Designing a nanobody against a putative methyltransferase

The target, a putative methyltransferase from Methanosarcinales: MDIEEVVRIHAKPSGEEGKKVGLEMNEHHFDLWKWGVGHISIEPASWILDVGCGGGRAVSILADLVEAGKVYGIDHSPEMVGLATELNRDAVVSEHVTIIHSSVSELPFPDGMFDIVTAFETCYFWPDIVEDLKEVRRVLKDGGMLLLVNEMYEHASFEDRNTPYSKVDGMNIFSPQDYRDMLESAGFSSVDIDEAPENNWITVIAVK

The starting binder, a nanobody: EVQLVESGGGLVQAGGSLRLSCVASGITIEDYQVAWYRQPPGNERDWVATIHKEIILYADSVKGRFTVSRDNAKNTLYLQMNSLEPEDTATYYCWDQKNKIWGQGTLVTVSS

Folding the sequences together gives this model.
Amino acid sequence: MDIEEVVRIHAKPSGEEGKKVGLEMNEHHFDLWKWGVGHISIEPASWILDVGCGGGRAVSILADLVEAGKVYGIDHSPEMVGLATELNRDAVVSEHVTIIHSSVSELPFPDGMFDIVTAFETCYFWPDIVEDLKEVRRVLKDGGMLLLVNEMYEHASFEDRNTPYSKVDGMNIFSPQDYRDMLESAGFSSVDIDEAPENNWITVIAVK
Amino acid sequence: EVQLVESGGGLVQAGGSLRLSCVASGITIEDYQVAWYRQPPGNERDWVATIHKEIILYADSVKGRFTVSRDNAKNTLYLQMNSLEPEDTATYYCWDQKNKIWGQGTLVTVSS
């Protein structure tokens, strides 16, 4: 499978092949999710939105952490929404978890609904990153946090690995400075960045 | 010019029902994210419900008692409120998320 096909499948998995890739990506990214979430303190009563929730593994983990709160997941892929709903069936029936087929560009939530918004491996594909970050900021409570966690960012040591991905239409790989600039432009009050350069991992924490 | 006009508020006894209307002009209500908010006396506005395309979401405090619907031919959003409690007393507002437009509100008073 060539690089353009791999990226396309990961951007919006569909069909039987897309469902298989979605499940495998959940398992592959478990260490990344643990690393990213470890940067923040999550209160058990928190309300959390996971943007680009994929097959729902991160939603499942977050739902266990916020026993007195709620977790919402959105994905623009109907196949991923189906997988996430199935993985989280009991929590969905109890309304502890809600999975919605939606886009980050037009979130169906009121202002100030969430304590935390997470995005694991998805902001590469957001159609208009600064406007989309403004939409995320809108649904966050004052003092709420955005957590962005990615296994690729612009770094000289990974230029050869990253260059093919940067050529795919609709995919953007950002530098740490790009994140600061974009989040400041979107109106976030602070930005904290942790890099694991040996892995090309980046965690970005922004406060409303 | 976008306008939202709420109506249907009034005095009702606890356990009763009311149906609120929000008539929109300047937008096609079917295509827009539109919401109901309420402002209890002396308090801030609270979100009640949102409708956006096929997605309908409710605040926990009203789930199972309130229902949002729309009539696209009349360009009107409705809020059916059942099993009303004194805590539902508020001015109810319609909200257009995209254009950032509020209606003038309609008062609902629930007596015990």

The site on the target combines strand residues Y72, T98, I100 and H101, loop residues E106 to D111 and M113, and helix residues E135 and R138. Numbering is sequential along each chain and follows no antibody scheme. Every structure and every effect on binding described here is computed rather than measured. Each design changes the binder and is compared with the current lead, initially the starting nanobody.

1. What happens with Q33->E in CDR1, L57->M in CDR2 and Q97->S in CDR3? Prediction: the trio is expected to reduce affinity sharply. In the starting binder, Q33 rests on target P108, L57 on target I100 and F109, and Q97 hydrogen-bonds to target R138. The new design cannot be placed reliably, so we cannot say which contact suffers.

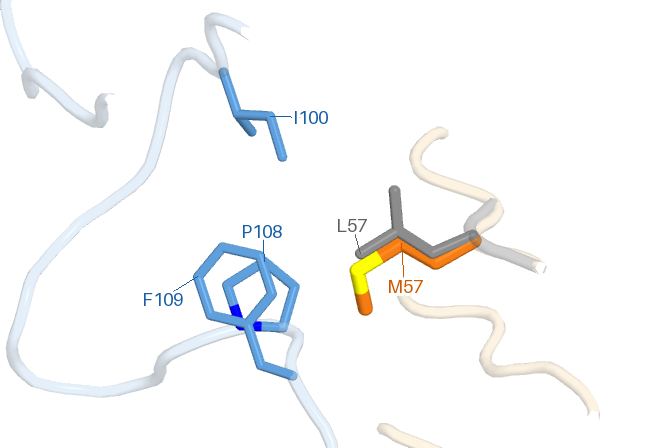
L57->M overlaid on the earlier pose near target I100, P108 and F109, with the old side chain gray, the new one orange and target residues blue. Only one of the repeated predictions is pictured each time, with dashes for its possible hydrogen bonds; the text counts only contacts that most of the models share.

2. Does I56->L in CDR2 make a difference? Prediction: affinity is expected to stay about the same. Neither side chain makes a lasting contact with the target, which probably explains the tolerance. Binder L57 picks up target P108 while binder H52 lets go of it. We keep the starting sequence.

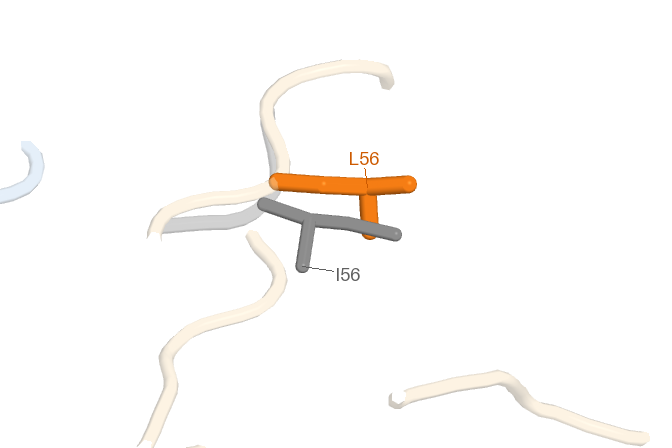
I56->L, with no target residue near enough to be drawn.

3. What about H52->F, also in CDR2? Prediction: this change is expected to enhance affinity. The histidine lies against target P108, whereas the phenylalanine lies against target E106. A larger, less polar ring may bury more favorably beside the carbon atoms of that glutamate. This design becomes the current lead, and F52 carries forward.

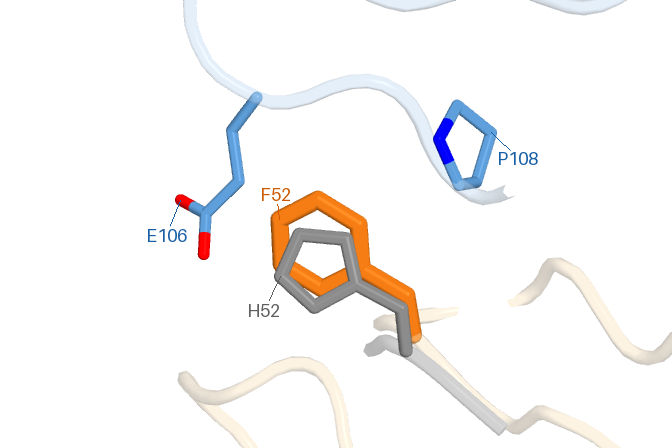
H52->F with target E106 and P108.

4. Suppose we pair I29->V in CDR1 with L57->W? Prediction: a large reduction in affinity is expected. In the current lead, I29 has no stable partner and L57 contacts target F109. No dependable pose emerges for the pair, so the contacts offer no explanation, and neither change can be blamed alone.

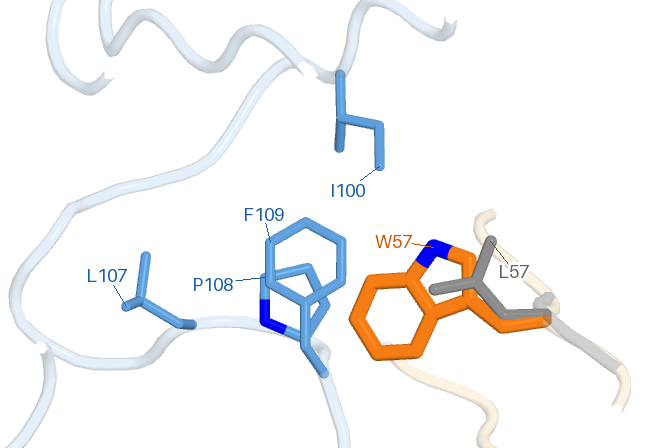
L57->W overlaid on the earlier pose, with target I100, L107, P108 and F109.

5. And if L57->W comes with Q33->S? Prediction: this pairing is expected to enhance affinity. The pose shifts. Where leucine touches only target F109, tryptophan spreads over target Y72, P108, F109, P110 and M113 and hydrogen-bonds to Y72. Binder position 33 stays against target P108, but its hydrogen bond moves from the target's L107 backbone to that of P108. Binder F52 leaves target E106 for I100. Perhaps the small serine lets the broad ring settle onto this largely nonpolar patch, though neither change is isolated. Both enter the current lead.

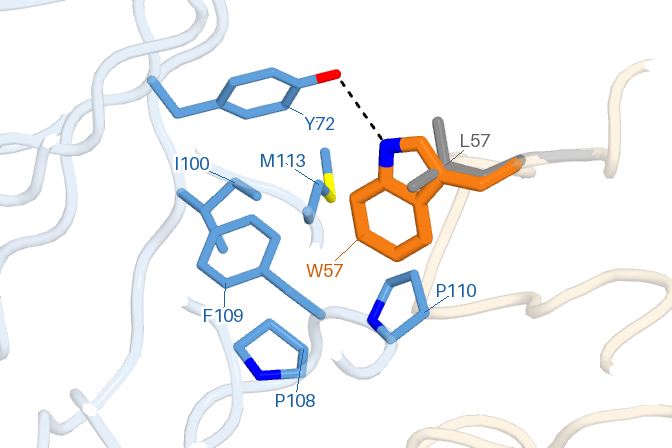
L57->W with the old binder overlaid on the new pose, among target Y72, I100, P108, F109, P110 and M113.

6. How do F52->H, W57->I and Q97->R fare together? Prediction: they are expected to reduce affinity greatly. They replace the binder's phenyl ring on target I100 and P108, its broad tryptophan contact, and a glutamine bonded to target R138 and the L107 and F109 backbone. Lost nonpolar surface is a plausible cause, but there is no trustworthy pose to check.

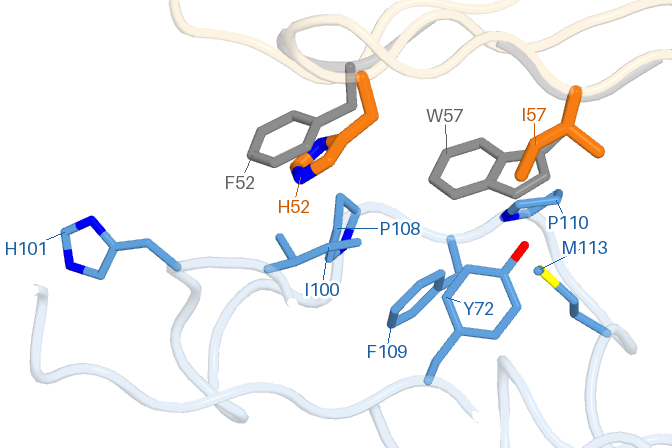
W57->I and F52->H overlaid on the earlier pose, with target residues including Y72, I100, P108 and F109.

7. What does F52->L do by itself? Prediction: it is expected to reduce affinity steeply. Phenylalanine covers target I100 and P108, and with leucine the binder finds no convincing placement. Since leucine is also nonpolar, we can infer that the ring's size or flat shape matters. F52 stays.

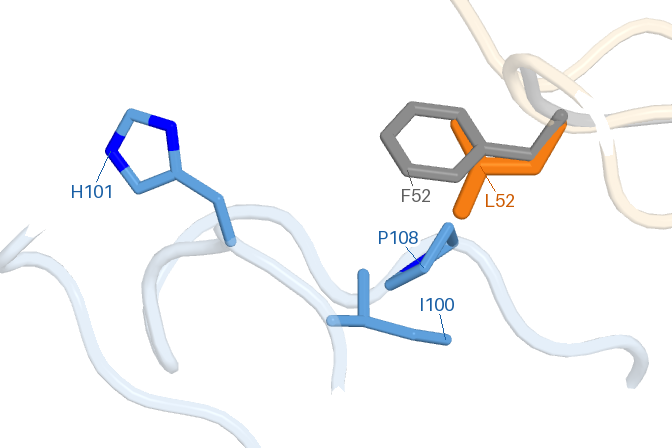
F52->L overlaid on the earlier pose, with target I100, H101 and P108.

8. What follows from S33->N with the CDR2 changes K53->S and I55->L? Prediction: affinity is expected to fall a long way. In the current lead, S33 and K53 bond to the target backbone at P108 and H101, and I55 contacts target I100. The new design sits elsewhere, with S53 and L55 at target K34 and N33 grazing target D64 and L65. The three changes together appear to undo the original fit.

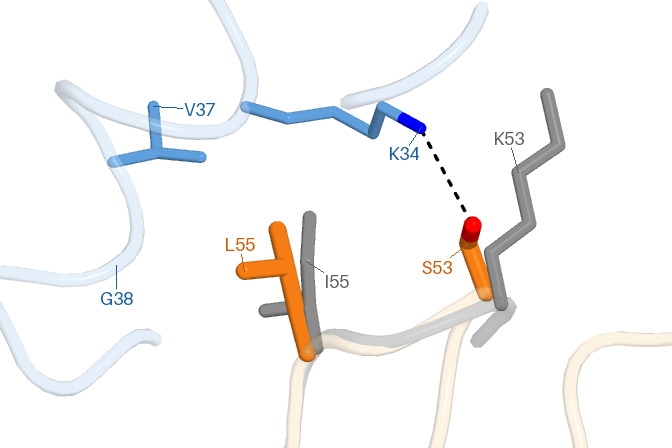
I55->L and K53->S with the old binder overlaid on the new pose, beside target K34, V37 and G38.

9. Where does T50->V in CDR2, combined with Q97->N, take us? Prediction: little change in affinity is expected. Valine sits against target P110, which threonine only brushes, and binder framework residues Y37 and W47 gain hydrogen bonds to target D111. The shorter N97 keeps the bond to the target's L107 backbone but loses those to F109 and R138. Gains and losses may cancel, and the current lead stands.

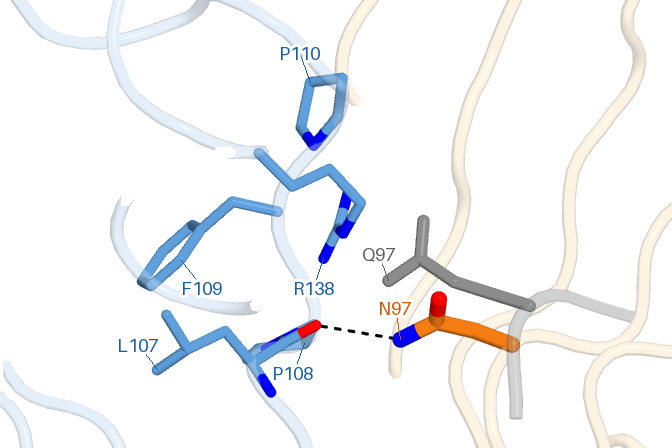
Q97->N with target L107, P108, F109, P110 and R138.

10. How about S33->H with F52->Y? Prediction: these are expected to reduce affinity severely. Both original side chains lie against target P108, so a ring at 33 or an added hydroxyl at 52 might crowd that spot. This remains a guess, because the design has no reliable pose.

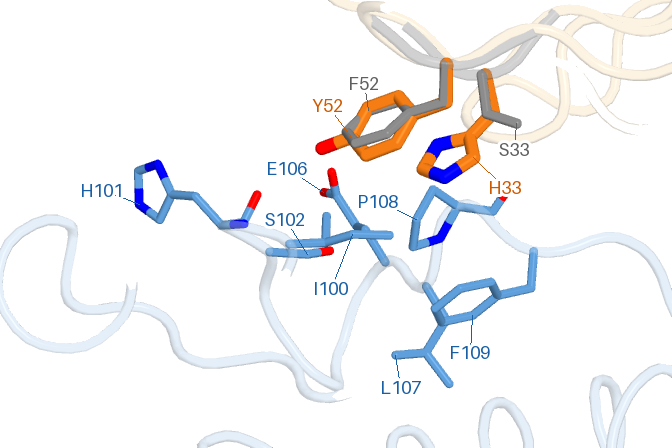
S33->H and F52->Y overlaid on the earlier pose, with target residues including I100, E106 and P108.

11. What if we make T50->V, E54->D and I55->H, all in CDR2? Prediction: the set is expected to enhance affinity. V50 closes onto target P110, H55 takes over isoleucine's contact with target I100, and position 54 has no steady partner before or after. Binder Y37 and W47 bond to target D111, as in design 9, suggesting that the shared valine helps seat the framework. Binder Q97 loses its bonds to the target backbone. No single change earns the credit, and all three join the current lead.

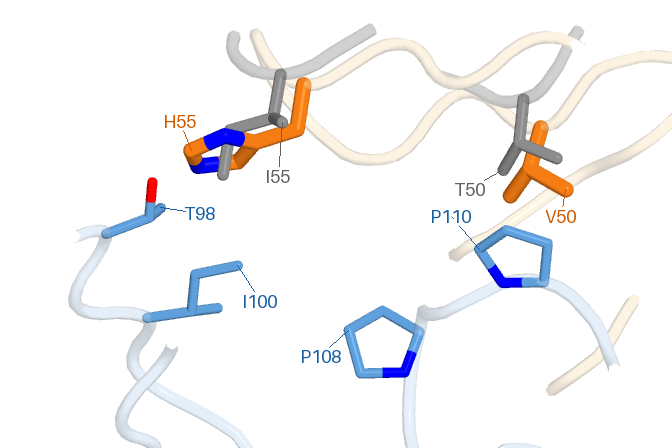
I55->H and T50->V with target T98, I100, P108 and P110.

12. What comes of F52->S, H55->F and Q97->V? Prediction: much lower affinity is expected. In the current lead, F52 and H55 share target I100, and Q97 hydrogen-bonds to target E135. Serine cannot supply a ring's surface, nor valine that side-chain bond, but without a credible pose we cannot divide the blame.

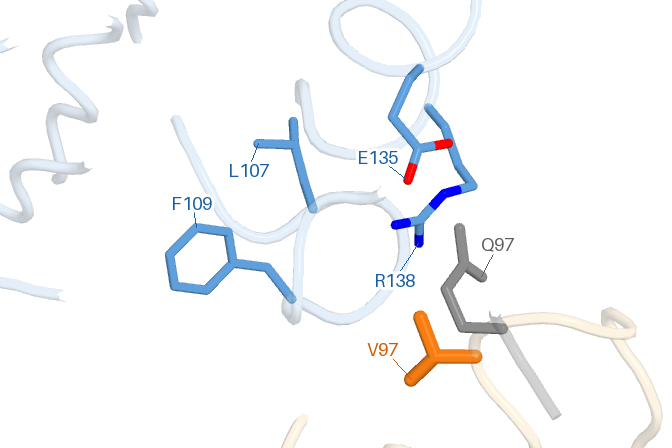
Q97->V with target L107, F109, E135 and R138.

13. Does S33->N matter on its own? Prediction: it is expected to reduce affinity. Asparagine still touches target P108 but lacks serine's hydrogen bond to its backbone, and binder W57 loses its bond to target Y72. Being polar seems insufficient here, and serine's short reach probably suits the spacing. We retain S33.

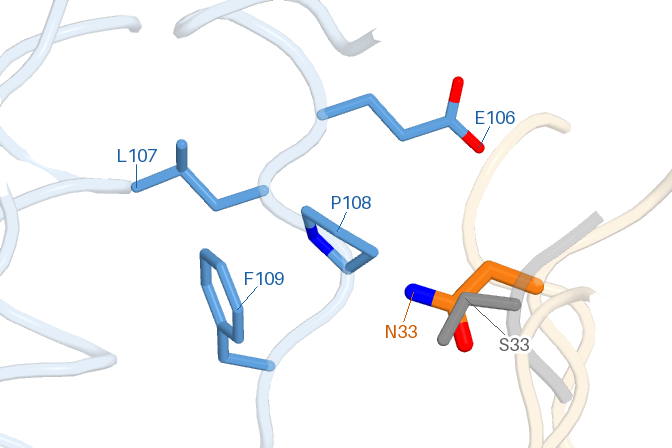
S33->N with target E106, L107, P108 and F109.

14. Suppose D31->I in CDR1 accompanies F52->H and H55->V? Prediction: together they are expected to reduce affinity markedly. Position 31 makes no steady contact either way. H52 keeps target P108 but loses I100, and V55 also leaves I100, only skimming target T98. Binder W57 loses its bond to target Y72 and its contact with P110. Uncovering the target's nonpolar I100 is a likely part of the cost.

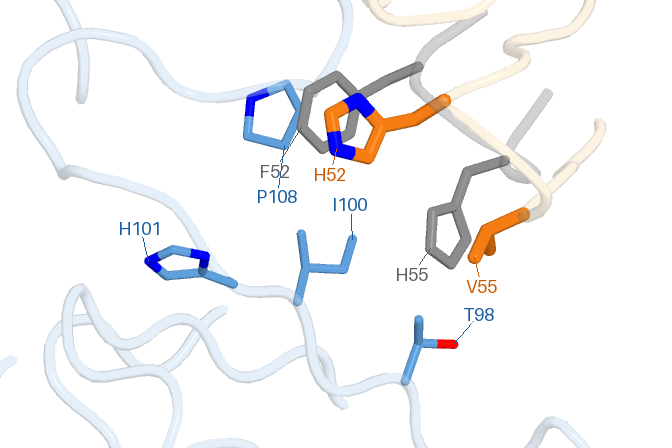
F52->H and H55->V with target T98, I100, H101 and P108.

15. What is the effect of K53->R? Prediction: affinity is expected to be essentially unchanged. Lysine hardly reaches target H101, while arginine hydrogen-bonds to its backbone. Elsewhere, binder Q97 trades target E135 for the L107 backbone, and binder Y37 and K98 lose some packing. An added hydrogen bond need not be a net gain, and K53 stays.

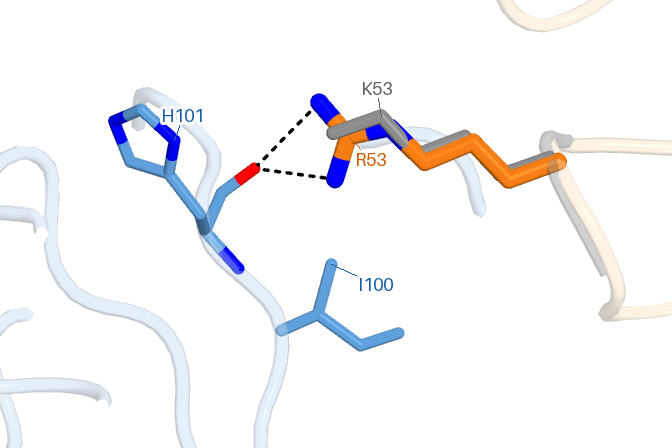
K53->R with target I100 and H101.

16. How does the binder respond to S33->Y, V50->T and Q97->R? Prediction: this combination is expected to reduce affinity substantially. Y33 bonds to the target backbone at F109 instead of P108, T50 scarcely meets target P110, and binder Y37 and W47 lose their bonds to target D111. R97 forms a salt bridge with target E135 but approaches the positive R138. The bulky tyrosine and more polar threonine may unseat the binder from the loop.

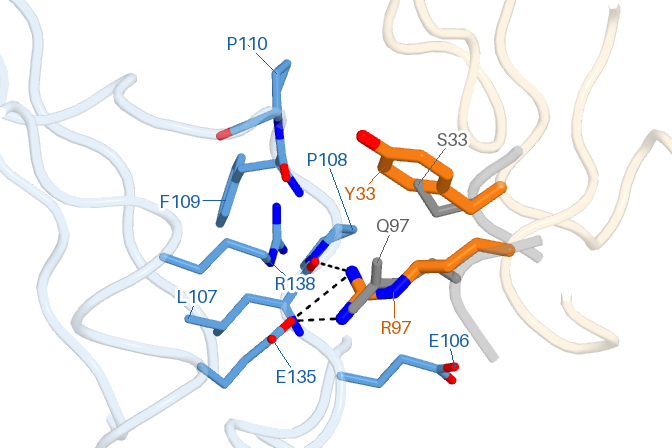
Q97->R and S33->Y with target E106 through P110, E135 and R138.

17. What happens with V50->N and F52->H? Prediction: a steep drop in affinity is expected. V50 normally rests on target P110, and F52 on target I100 and P108. Both replacements would bring polar groups to nonpolar surfaces, a reasonable explanation, although no clear pose is available to support it.

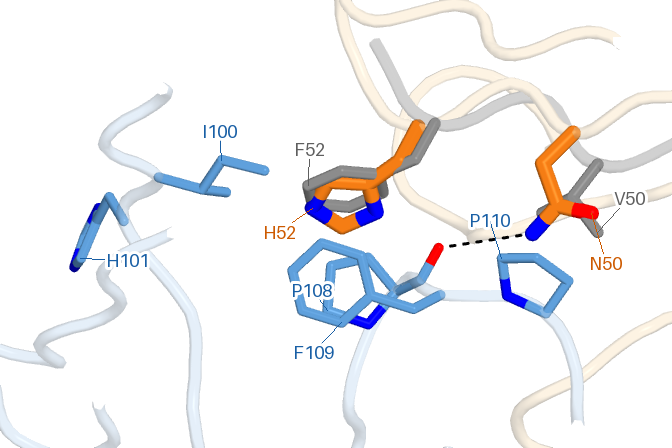
F52->H and V50->N with target I100, H101, P108, F109 and P110.

18. What does Q97->R do alone? Prediction: it is expected to leave affinity about level. Glutamine's hydrogen bond to target E135 gives way to contact with target R138, where added packing may offset repulsion between like charges. This suggests that the loss in design 16 involves its other changes. The current lead keeps Q97.

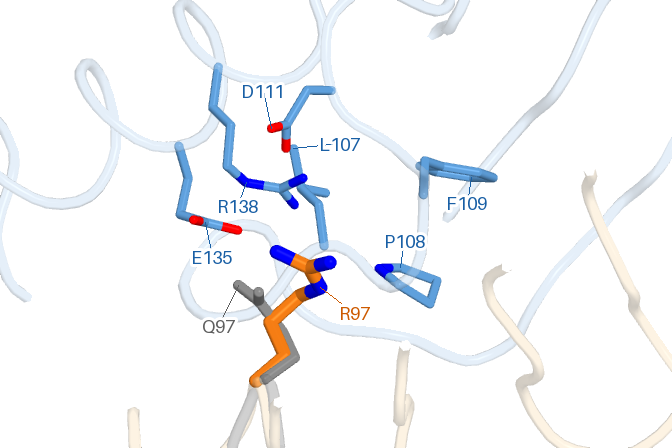
Q97->R with target L107, P108, F109, D111, E135 and R138.

The best design overall is design 11: EVQLVESGGGLVQAGGSLRLSCVASGITIEDYSVAWYRQPPGNERDWVAVIFKDHIWYADSVKGRFTVSRDNAKNTLYLQMNSLEPEDTATYYCWDQKNKIWGQGTLVTVSS

It carries Q33->S, T50->V, H52->F, E54->D, I55->H and L57->W. Together these are expected to enhance affinity greatly over the start, and the interface is modelled with confidence.

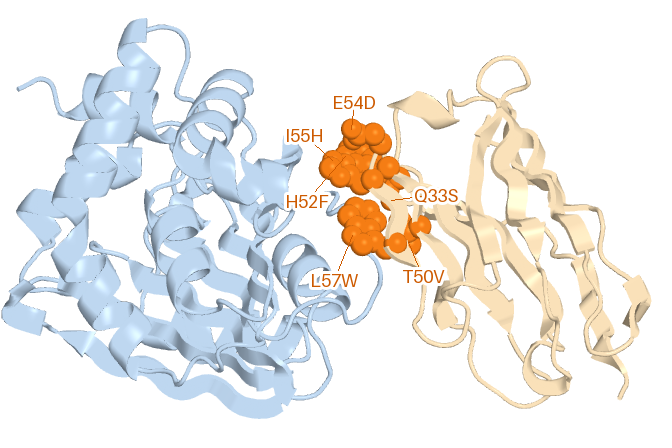
The whole final complex, with the target pale blue, the binder pale orange and side chains that differ from the start as orange spheres.

So what does this target want from a binder? The predictions favor nonpolar cover, mostly from CDR2, over target I100 and P108 to P110. Phenylalanine at binder position 52 has the most direct support, outperforming histidine and leucine in single changes. At binder position 33, they favor a small serine that bonds to the target's P108 backbone. Tryptophan at 57, spanning the patch and bonding to target Y72, valine at 50 on target P110, and histidine at 55 on target I100 are supported only in combinations.

Around this core, the favored model has polar contacts: binder Y37 and W47 with target D111, binder K98 with target E106, and binder Q97 and K100 with target E135. Binder positions 53 and 97 tolerate arginine, and 56 tolerates leucine, without predicted benefit. The predictions argue against giving up the phenyl ring at 52 or enlarging 33 and, less directly, against polar side chains at 50 or a smaller one at 57.